Shaping a minibinder against MraZ

A phenylalanine on a helix of MraZ, flanked by arginine-bearing stretches of sequence, marked the site addressed by a 70-residue minibinder. The target was this transcriptional regulator from Actinomycetota, or possibly one domain of it. Nothing was measured: the structures were computed, and each change in binding reflects how a predictive model judged that variant's interface.

Target sequence: MFLGEAEHSLDAKGRVILPVKYRDQLKEGAYIVKGKGGCLFIYASEEFEGVARQVRDQSRRGETELQAARTFFAGAEPITPDKQGRVAIPQHLRTYADLDRDVVVAGVFSRIEVWDRQRWRERDQRGDQSLTESSNLPEFGI

Starting binder: SSAEEILEEFLERLAKDTSNDGPLYILGEFMAENDDISDEEFSAMFKLLQERAKEANDEDDDDDDDDDDQ

Backbone model:
Amino acid sequence: MFLGEAEHSLDAKGRVILPVKYRDQLKEGAYIVKGKGGCLFIYASEEFEGVARQVRDQSRRGETELQAARTFFAGAEPITPDKQGRVAIPQHLRTYADLDRDVVVAGVFSRIEVWDRQRWRERDQRGDQSLTESSNLPEFGI
Amino acid sequence: SSAEEILEEFLERLAKDTSNDGPLYILGEFMAENDDISDEEFSAMFKLLQERAKEANDEDDDDDDDDDDQ
């Protein structure tokens, strides 16, 4: 389970250091994918493999499900933290999420999210305004 | 084909690929061509992908003394 947030910077090679509290969960490797809302999701290998297995099983139902499986895998990359706890974010994913130097690494239960820091602040402000104006309790998860 | 043959075929696809699409895209295409991949074979493919990612990290050890951006 991943919780909390931290501000970090990308280095010249597009690497970001992961919080120490996340590194043990990623020792067996991880996968990085395009995230809803213009961020990136990082899954521990076991979690991603479970989702991917469900996608494979769905792909056996017909051509529509097979095309969905191709789309699911097309945006994903295997990653693993290096000896200093950094992960290299592929350039095409940095472009998708509009990542500049400053990023936020946030734990969201079953995944890690990587956001451009300015986009994260804007999203957080809108969420607070929604709760203040008269909304129900936020729903969990995706 | 046997489980060993399908994994060797997947490895050949990864090694021959010169596209920018990435190894998971190759897995997706491989699945489209092979509709009987077992749970064991599928898990073994993910192990292969992670081994390749770890080998790439070992090649980059010399770059960890760059200037801090913070």

The binder presented its second and third helices to MraZ. Its Leu24 lay among the target's Tyr31, Phe48, Phe73 and Pro78, while its Phe42 rested against the target's Ala52, Arg53 and Arg56. Each mutant was compared with the parent sequence, meaning the best design up to that point.

The mutant p.Asp39Tyr with p.Ser43Thr ranked lower. In the binder's third helix, Asp39 had formed a salt bridge with the target's Arg56, and Ser43 a hydrogen bond with its Arg53. Tyrosine lacks the charge and threonine adds a branch, but the mutant could not be placed reliably, leaving the cause uncertain.

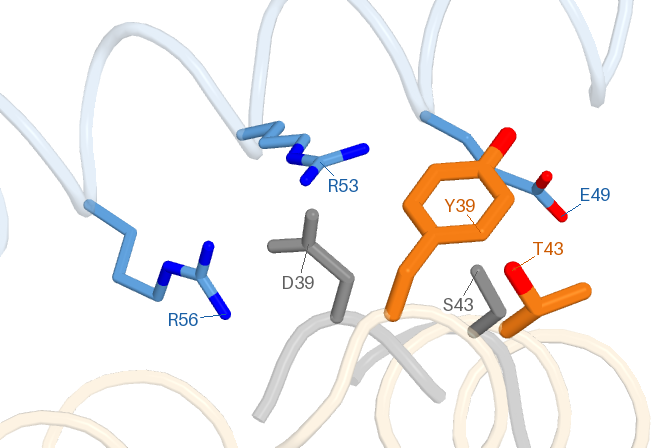
The site of p.Asp39Tyr and p.Ser43Thr near the target's Glu49, Arg53 and Arg56, with old side chains gray, new ones orange and target residues blue. Dashes in these pictures mark polar contacts in a single prediction; the text follows the consensus of the predictions, so the two can differ.

Combining p.Leu24Glu with p.Ser43Ala gave a far poorer predicted binder, again without a dependable pose. A charge in the hydrophobic patch around the target's Phe73 was probably costly, although alanine also removed the hydroxyl that had bonded to its Arg53.

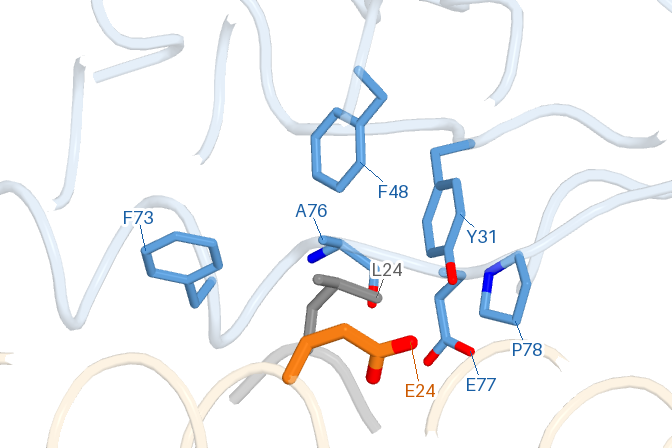
The mutation p.Leu24Glu among the target's Tyr31, Phe48, Phe73 and Pro78.

With p.Gly28Phe and p.Leu49Ile, the design ranked higher and became the parent sequence. Glycine in the second helix had only grazed MraZ, whereas phenylalanine covered the target's Leu66, Ala69, Arg70 and Phe73. Isoleucine kept leucine's contact with the target's Pro78. Filling the vacant surface was the likelier benefit, though neither mutation was tested alone.

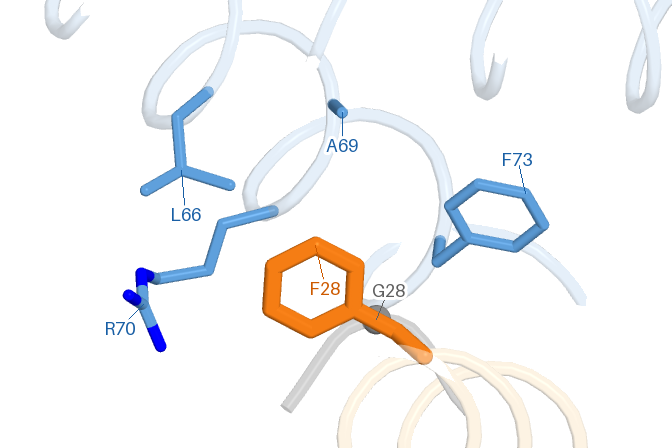
The mutation p.Gly28Phe beside the target's Leu66, Ala69, Arg70 and Phe73.

The pair p.Ile37Asn and p.Ile49Val ranked lower. Binder position 37, in a loop, was peripheral before and after. The shorter valine no longer reached the target's Pro78, and the pose shifted, drawing the binder's Pro23 off that residue too.

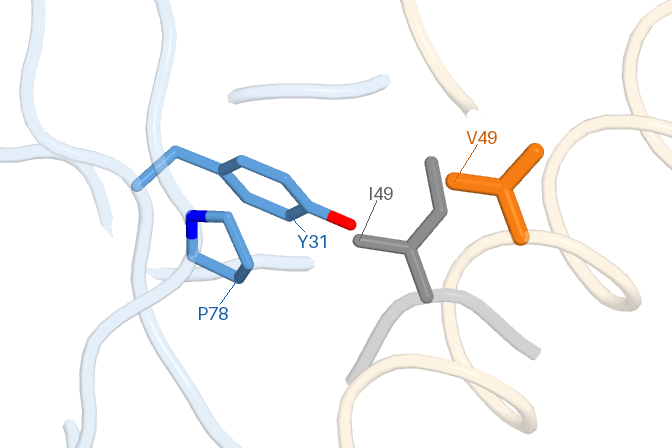
The mutation p.Ile49Val near the target's Tyr31 and Pro78.

A mutant carrying p.Ile49Thr and p.Asp67Glu was a poorer predicted binder. Neither acid at position 67 in the tail engaged MraZ consistently. Threonine lost the contact with the target's Pro78, suggesting that a small, polar side chain served this spot badly.

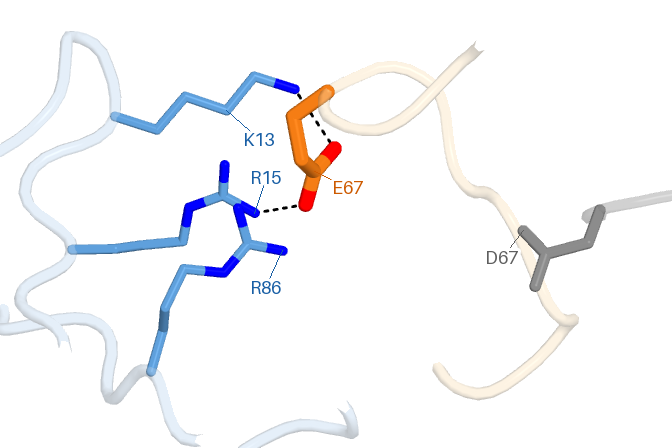
The mutation p.Asp67Glu near the target's Lys13, Arg15 and Arg86, with the old binder laid onto the new pose.

Together, p.Phe46Leu and p.Asp63Trp made a better predicted binder, and both were retained. Leucine in the third helix kept the contacts with the target's Tyr31, Phe48 and Glu49, giving up Ala52. Tryptophan found no lasting partner, and the change removed salt bridges to the target's Arg15 and Arg86 along with a possible repulsion from its Asp82. The contacts did not clearly explain the gain.

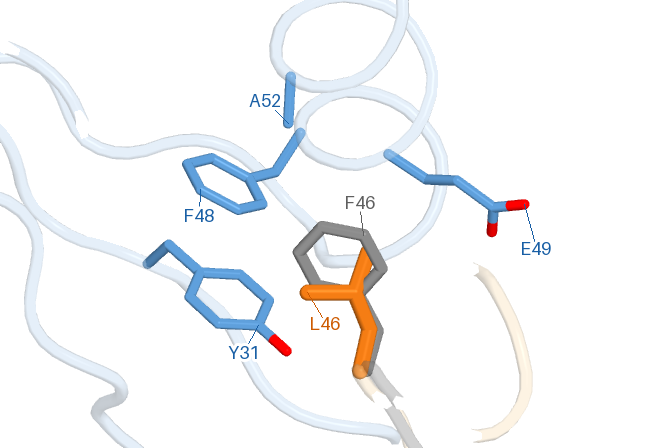
The mutation p.Phe46Leu beside the target's Tyr31, Phe48, Glu49 and Ala52.

The combination of p.Gly22Ser, p.Met31Ile, p.Lys54Arg and p.Asn57Arg ranked higher and was carried forward whole. Serine, just before the second helix, added a hydrogen bond to the backbone of the target's Ala76. Isoleucine stayed against the target's Arg56 but left Phe73. The binder's Arg54 met the target's Thr80 as lysine had, and its Arg57 brushed the loop from Thr80 to Asp82. The new bond may have helped, but credit could not be divided.

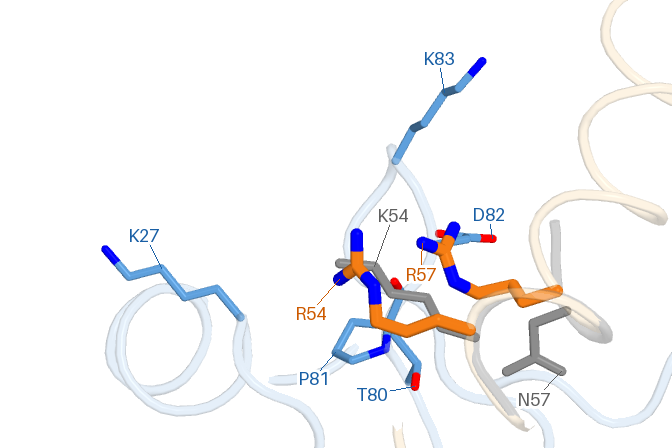
The mutations p.Lys54Arg and p.Asn57Arg near the target's Thr80, Pro81 and Asp82.

Introducing p.Ile31Arg and p.Phe42Leu produced a far poorer predicted binder. The new arginine put positive charge beside the target's Arg56. Leucine retained the target's Arg53 but lost Ala52, Arg56 and Phe73, which the ring had spanned, and the salt bridge from the binder's Asp39 also disappeared. Repulsion and lost coverage were both plausible causes.

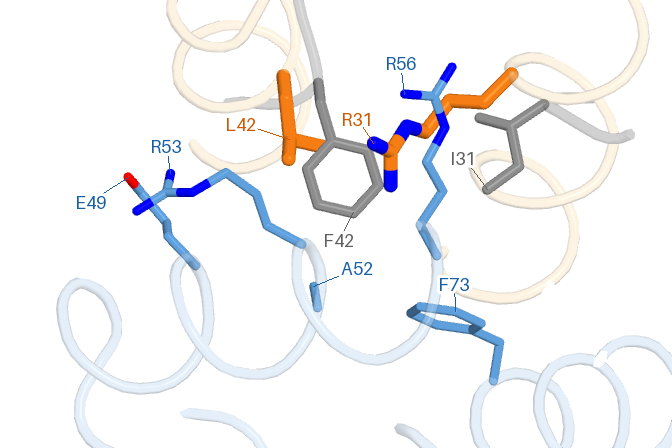
The mutations p.Phe42Leu and p.Ile31Arg near the target's Ala52, Arg53, Arg56 and Phe73.

The mutant p.Lys16Glu with p.Asp35Pro ranked about level, so the parent sequence stood. Position 16 in the first helix lay outside the interface. Proline gave up a backbone hydrogen bond from the binder's loop to the target's Arg60, apparently at little cost.

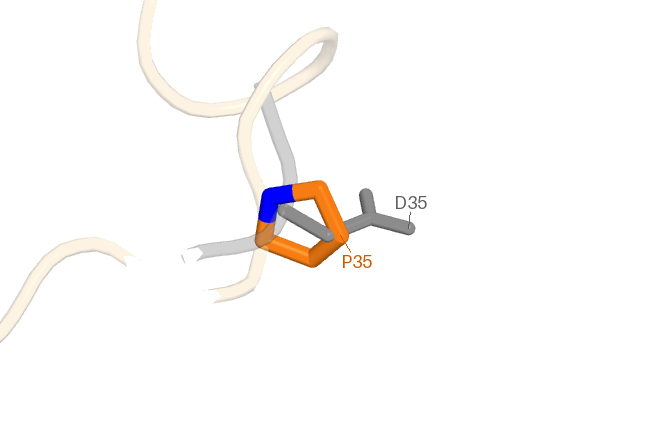
The mutation p.Asp35Pro, with no target residue close enough to be drawn.

A mutant bearing p.Pro23Ala, p.Leu27Met, p.Phe28Trp and p.Asp35Phe ranked lower. Methionine settled more fully against the target's Phe73, and tryptophan extended the old ring's reach to Ser59. However, alanine left the target's Pro78, the loop again lost its bond to Arg60, and the binder's Phe42 slipped off Phe73. Extra bulk did not secure an overall gain.

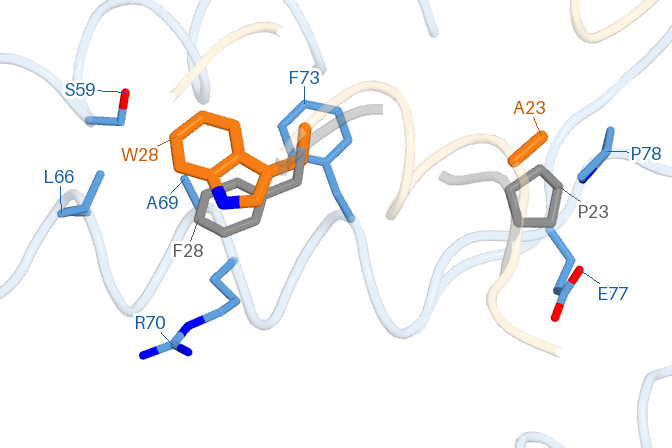
The mutations p.Phe28Trp and p.Pro23Ala with the target's Ser59, Leu66, Arg70, Phe73 and Pro78.

The pairing of p.Leu27Phe and p.Ala32Leu was a better predicted binder and became the parent sequence. Phenylalanine leaned on the target's Phe73, which leucine had only skimmed, and the binder's new Leu32 reached the target's Leu66. The binder's Phe28 spread to Arg56 and Ser59, and its Glu29 paired with the target's Arg70. Broader coverage by the second helix seemingly outweighed losses along the third, including Asp39's bridge to the target's Arg56.

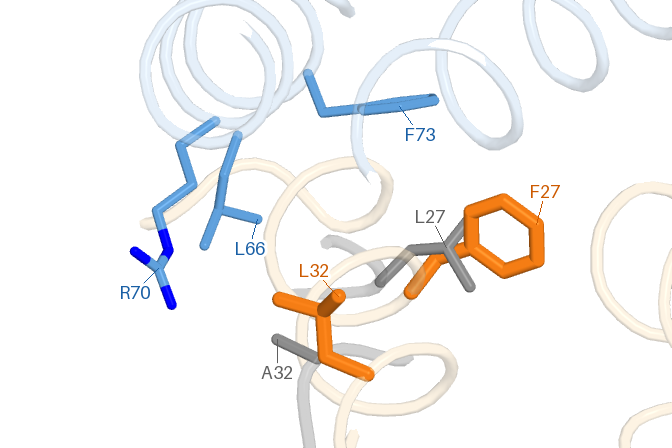
The mutations p.Ala32Leu and p.Leu27Phe beside the target's Leu66, Arg70 and Phe73.

With p.Gln50Ile and p.Asp65Leu, the ranking was essentially unchanged, and neither was kept. Isoleucine in the third helix still lay against the target's Gly29 and Tyr31 but could not form glutamine's hydrogen bond to the Ala30 backbone. Leucine removed a salt bridge between the binder's tail and the target's Arg86. Neither link appeared essential.

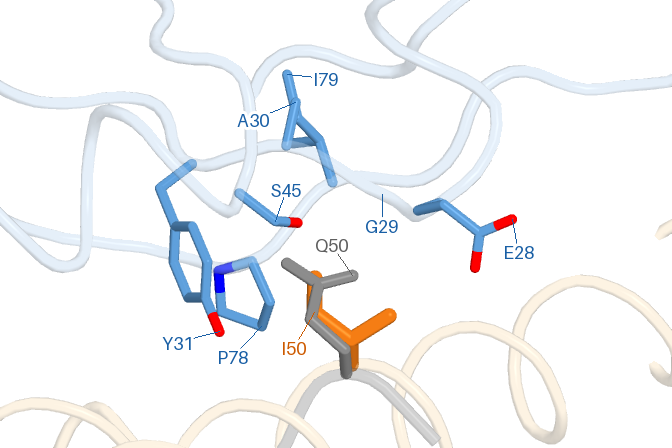
The mutation p.Gln50Ile near the target's Gly29, Ala30 and Tyr31.

The set p.Glu29Trp, p.Ser43Met, p.Leu46Tyr and p.Asp68Gln ranked far lower, and its placement was unreliable. The binder's Glu29 had paired with the target's Arg70, and its Ser43 had bonded to Glu49 and Arg53, links that the replacements were ill suited to keep. Tyrosine may have crowded the target's Phe48, although phenylalanine had fitted there earlier. The binder's Asp68 had lacked a stable partner.

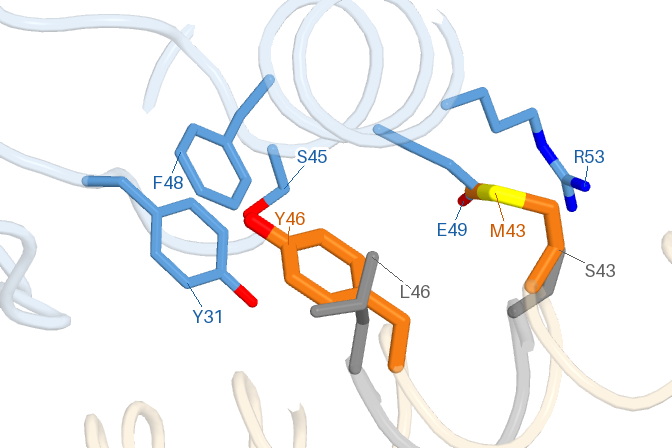
The mutations p.Leu46Tyr and p.Ser43Met near the target's Tyr31, Phe48, Glu49 and Arg53, with the mutant laid onto the earlier design's pose.

Pairing p.Ser38Thr with p.Gln50Ile gave a comparable predicted binder, which was not adopted. Loop position 38 stayed clear of MraZ. Isoleucine again lost the backbone bond but now touched the target's Pro78, perhaps an even trade.

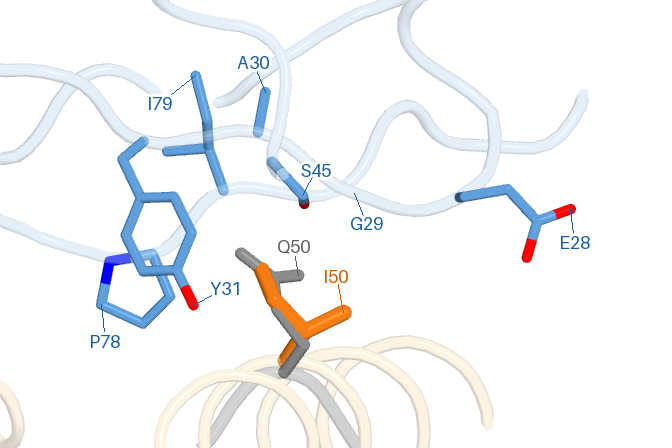
The mutation p.Gln50Ile with the target's Gly29, Tyr31 and Pro78.

The mutant p.Leu24Pro with p.Gln50Ile ranked about equally, leaving the parent sequence in place. Proline lost the target's Phe48 and Phe73 but held Tyr31 and the stretch from Ala76 to Pro78, while isoleucine lay over Gly29 to Tyr31 and Pro78. Proline is often tolerated near the start of a helix, and a new bond from the binder's Ser22 to the target's Phe73 backbone may have compensated.

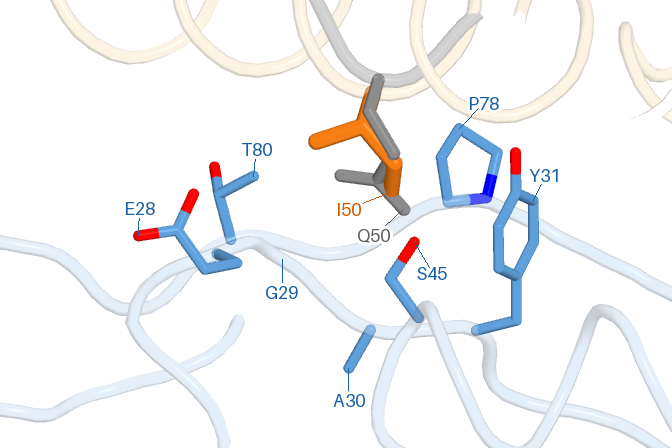
The mutation p.Gln50Ile beside the target's Ala30, Tyr31 and Pro78.

Combining p.Leu24Ala, p.Asp39Asn, p.Ile49Leu and p.Gln70Asn yielded a poorer predicted binder. Of leucine's partners on the target, alanine kept only Ala76. The binder's Asn39 hydrogen-bonded to the target's Arg53 where aspartate had by then formed a salt bridge. Its Leu49 moved from the target's Pro78 to Tyr31, and the terminal asparagine hardly engaged. Thinner coverage of Pro78 was a likely contributor.

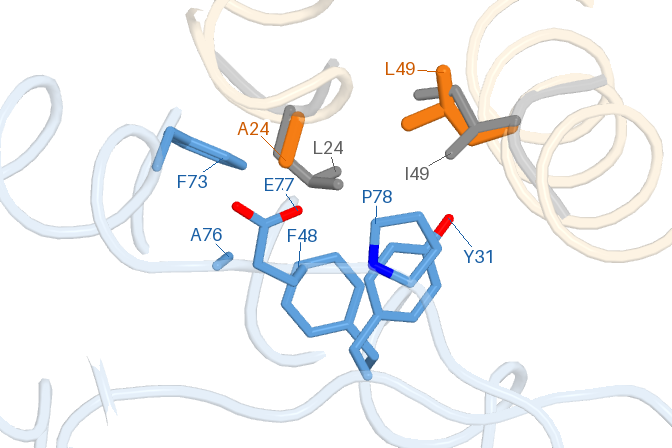
The mutations p.Leu24Ala and p.Ile49Leu near the target's Tyr31, Phe73, Ala76 and Pro78.

For p.Gln50Ile with p.Asp62Glu, the ranking scarcely moved, and the parent sequence was kept. Neither acid at position 62 held on to MraZ, and isoleucine once more exchanged the bond to the target's Ala30 for contact with Pro78.

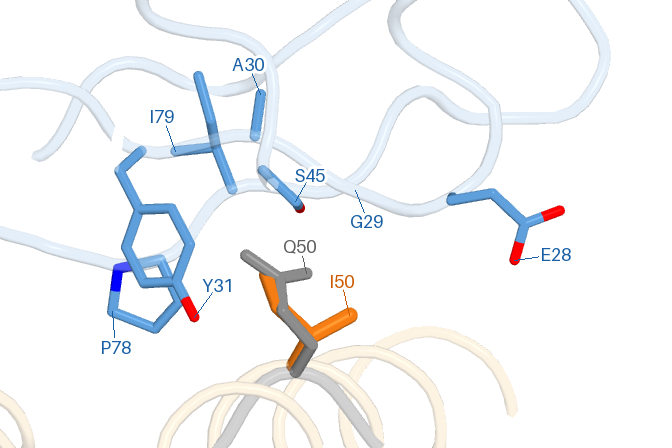
The mutation p.Gln50Ile near the target's Gly29, Ala30, Tyr31 and Pro78.

The best design was therefore the one completed by p.Leu27Phe and p.Ala32Leu. It also carried p.Gly22Ser, p.Gly28Phe, p.Met31Ile, p.Phe46Leu, p.Leu49Ile, p.Lys54Arg, p.Asn57Arg and p.Asp63Trp, and it ranked far higher than the start, with a confidently predicted interface.

Final binder: SSAEEILEEFLERLAKDTSNDSPLYIFFEFILENDDISDEEFSAMLKLIQERAREARDEDDDWDDDDDDQ

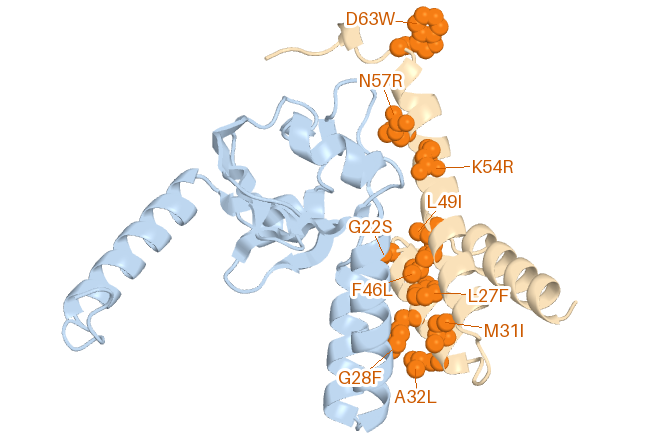
The whole final complex, with MraZ pale blue, the binder pale orange and side chains that differ from the start as orange spheres.

The predictions favored hydrophobic coverage of two neighboring areas, though mutations always came in groups, so single-position preferences remained inferences. Around the target's Phe73 and Leu66, they favored phenylalanine at binder positions 27 and 28 and leucine at 32. Around the target's Tyr31, Phe48 and Pro78, they favored Pro23, leucine or proline at 24, leucine at 46 and isoleucine at 49. The binder's Phe42 spanned the target's Arg53 and Arg56, while Ser22, Glu29, Asp39 and Ser43 supplied polar links. Position 50 accepted glutamine or isoleucine, and the acidic tail showed no clear preference. The changes to avoid were those found in lower-ranking mutants: a charge or alanine at 24, smaller side chains at 42 or 49, positive charge beside the target's Arg56, and replacement of the binder's Asp39 or Ser43.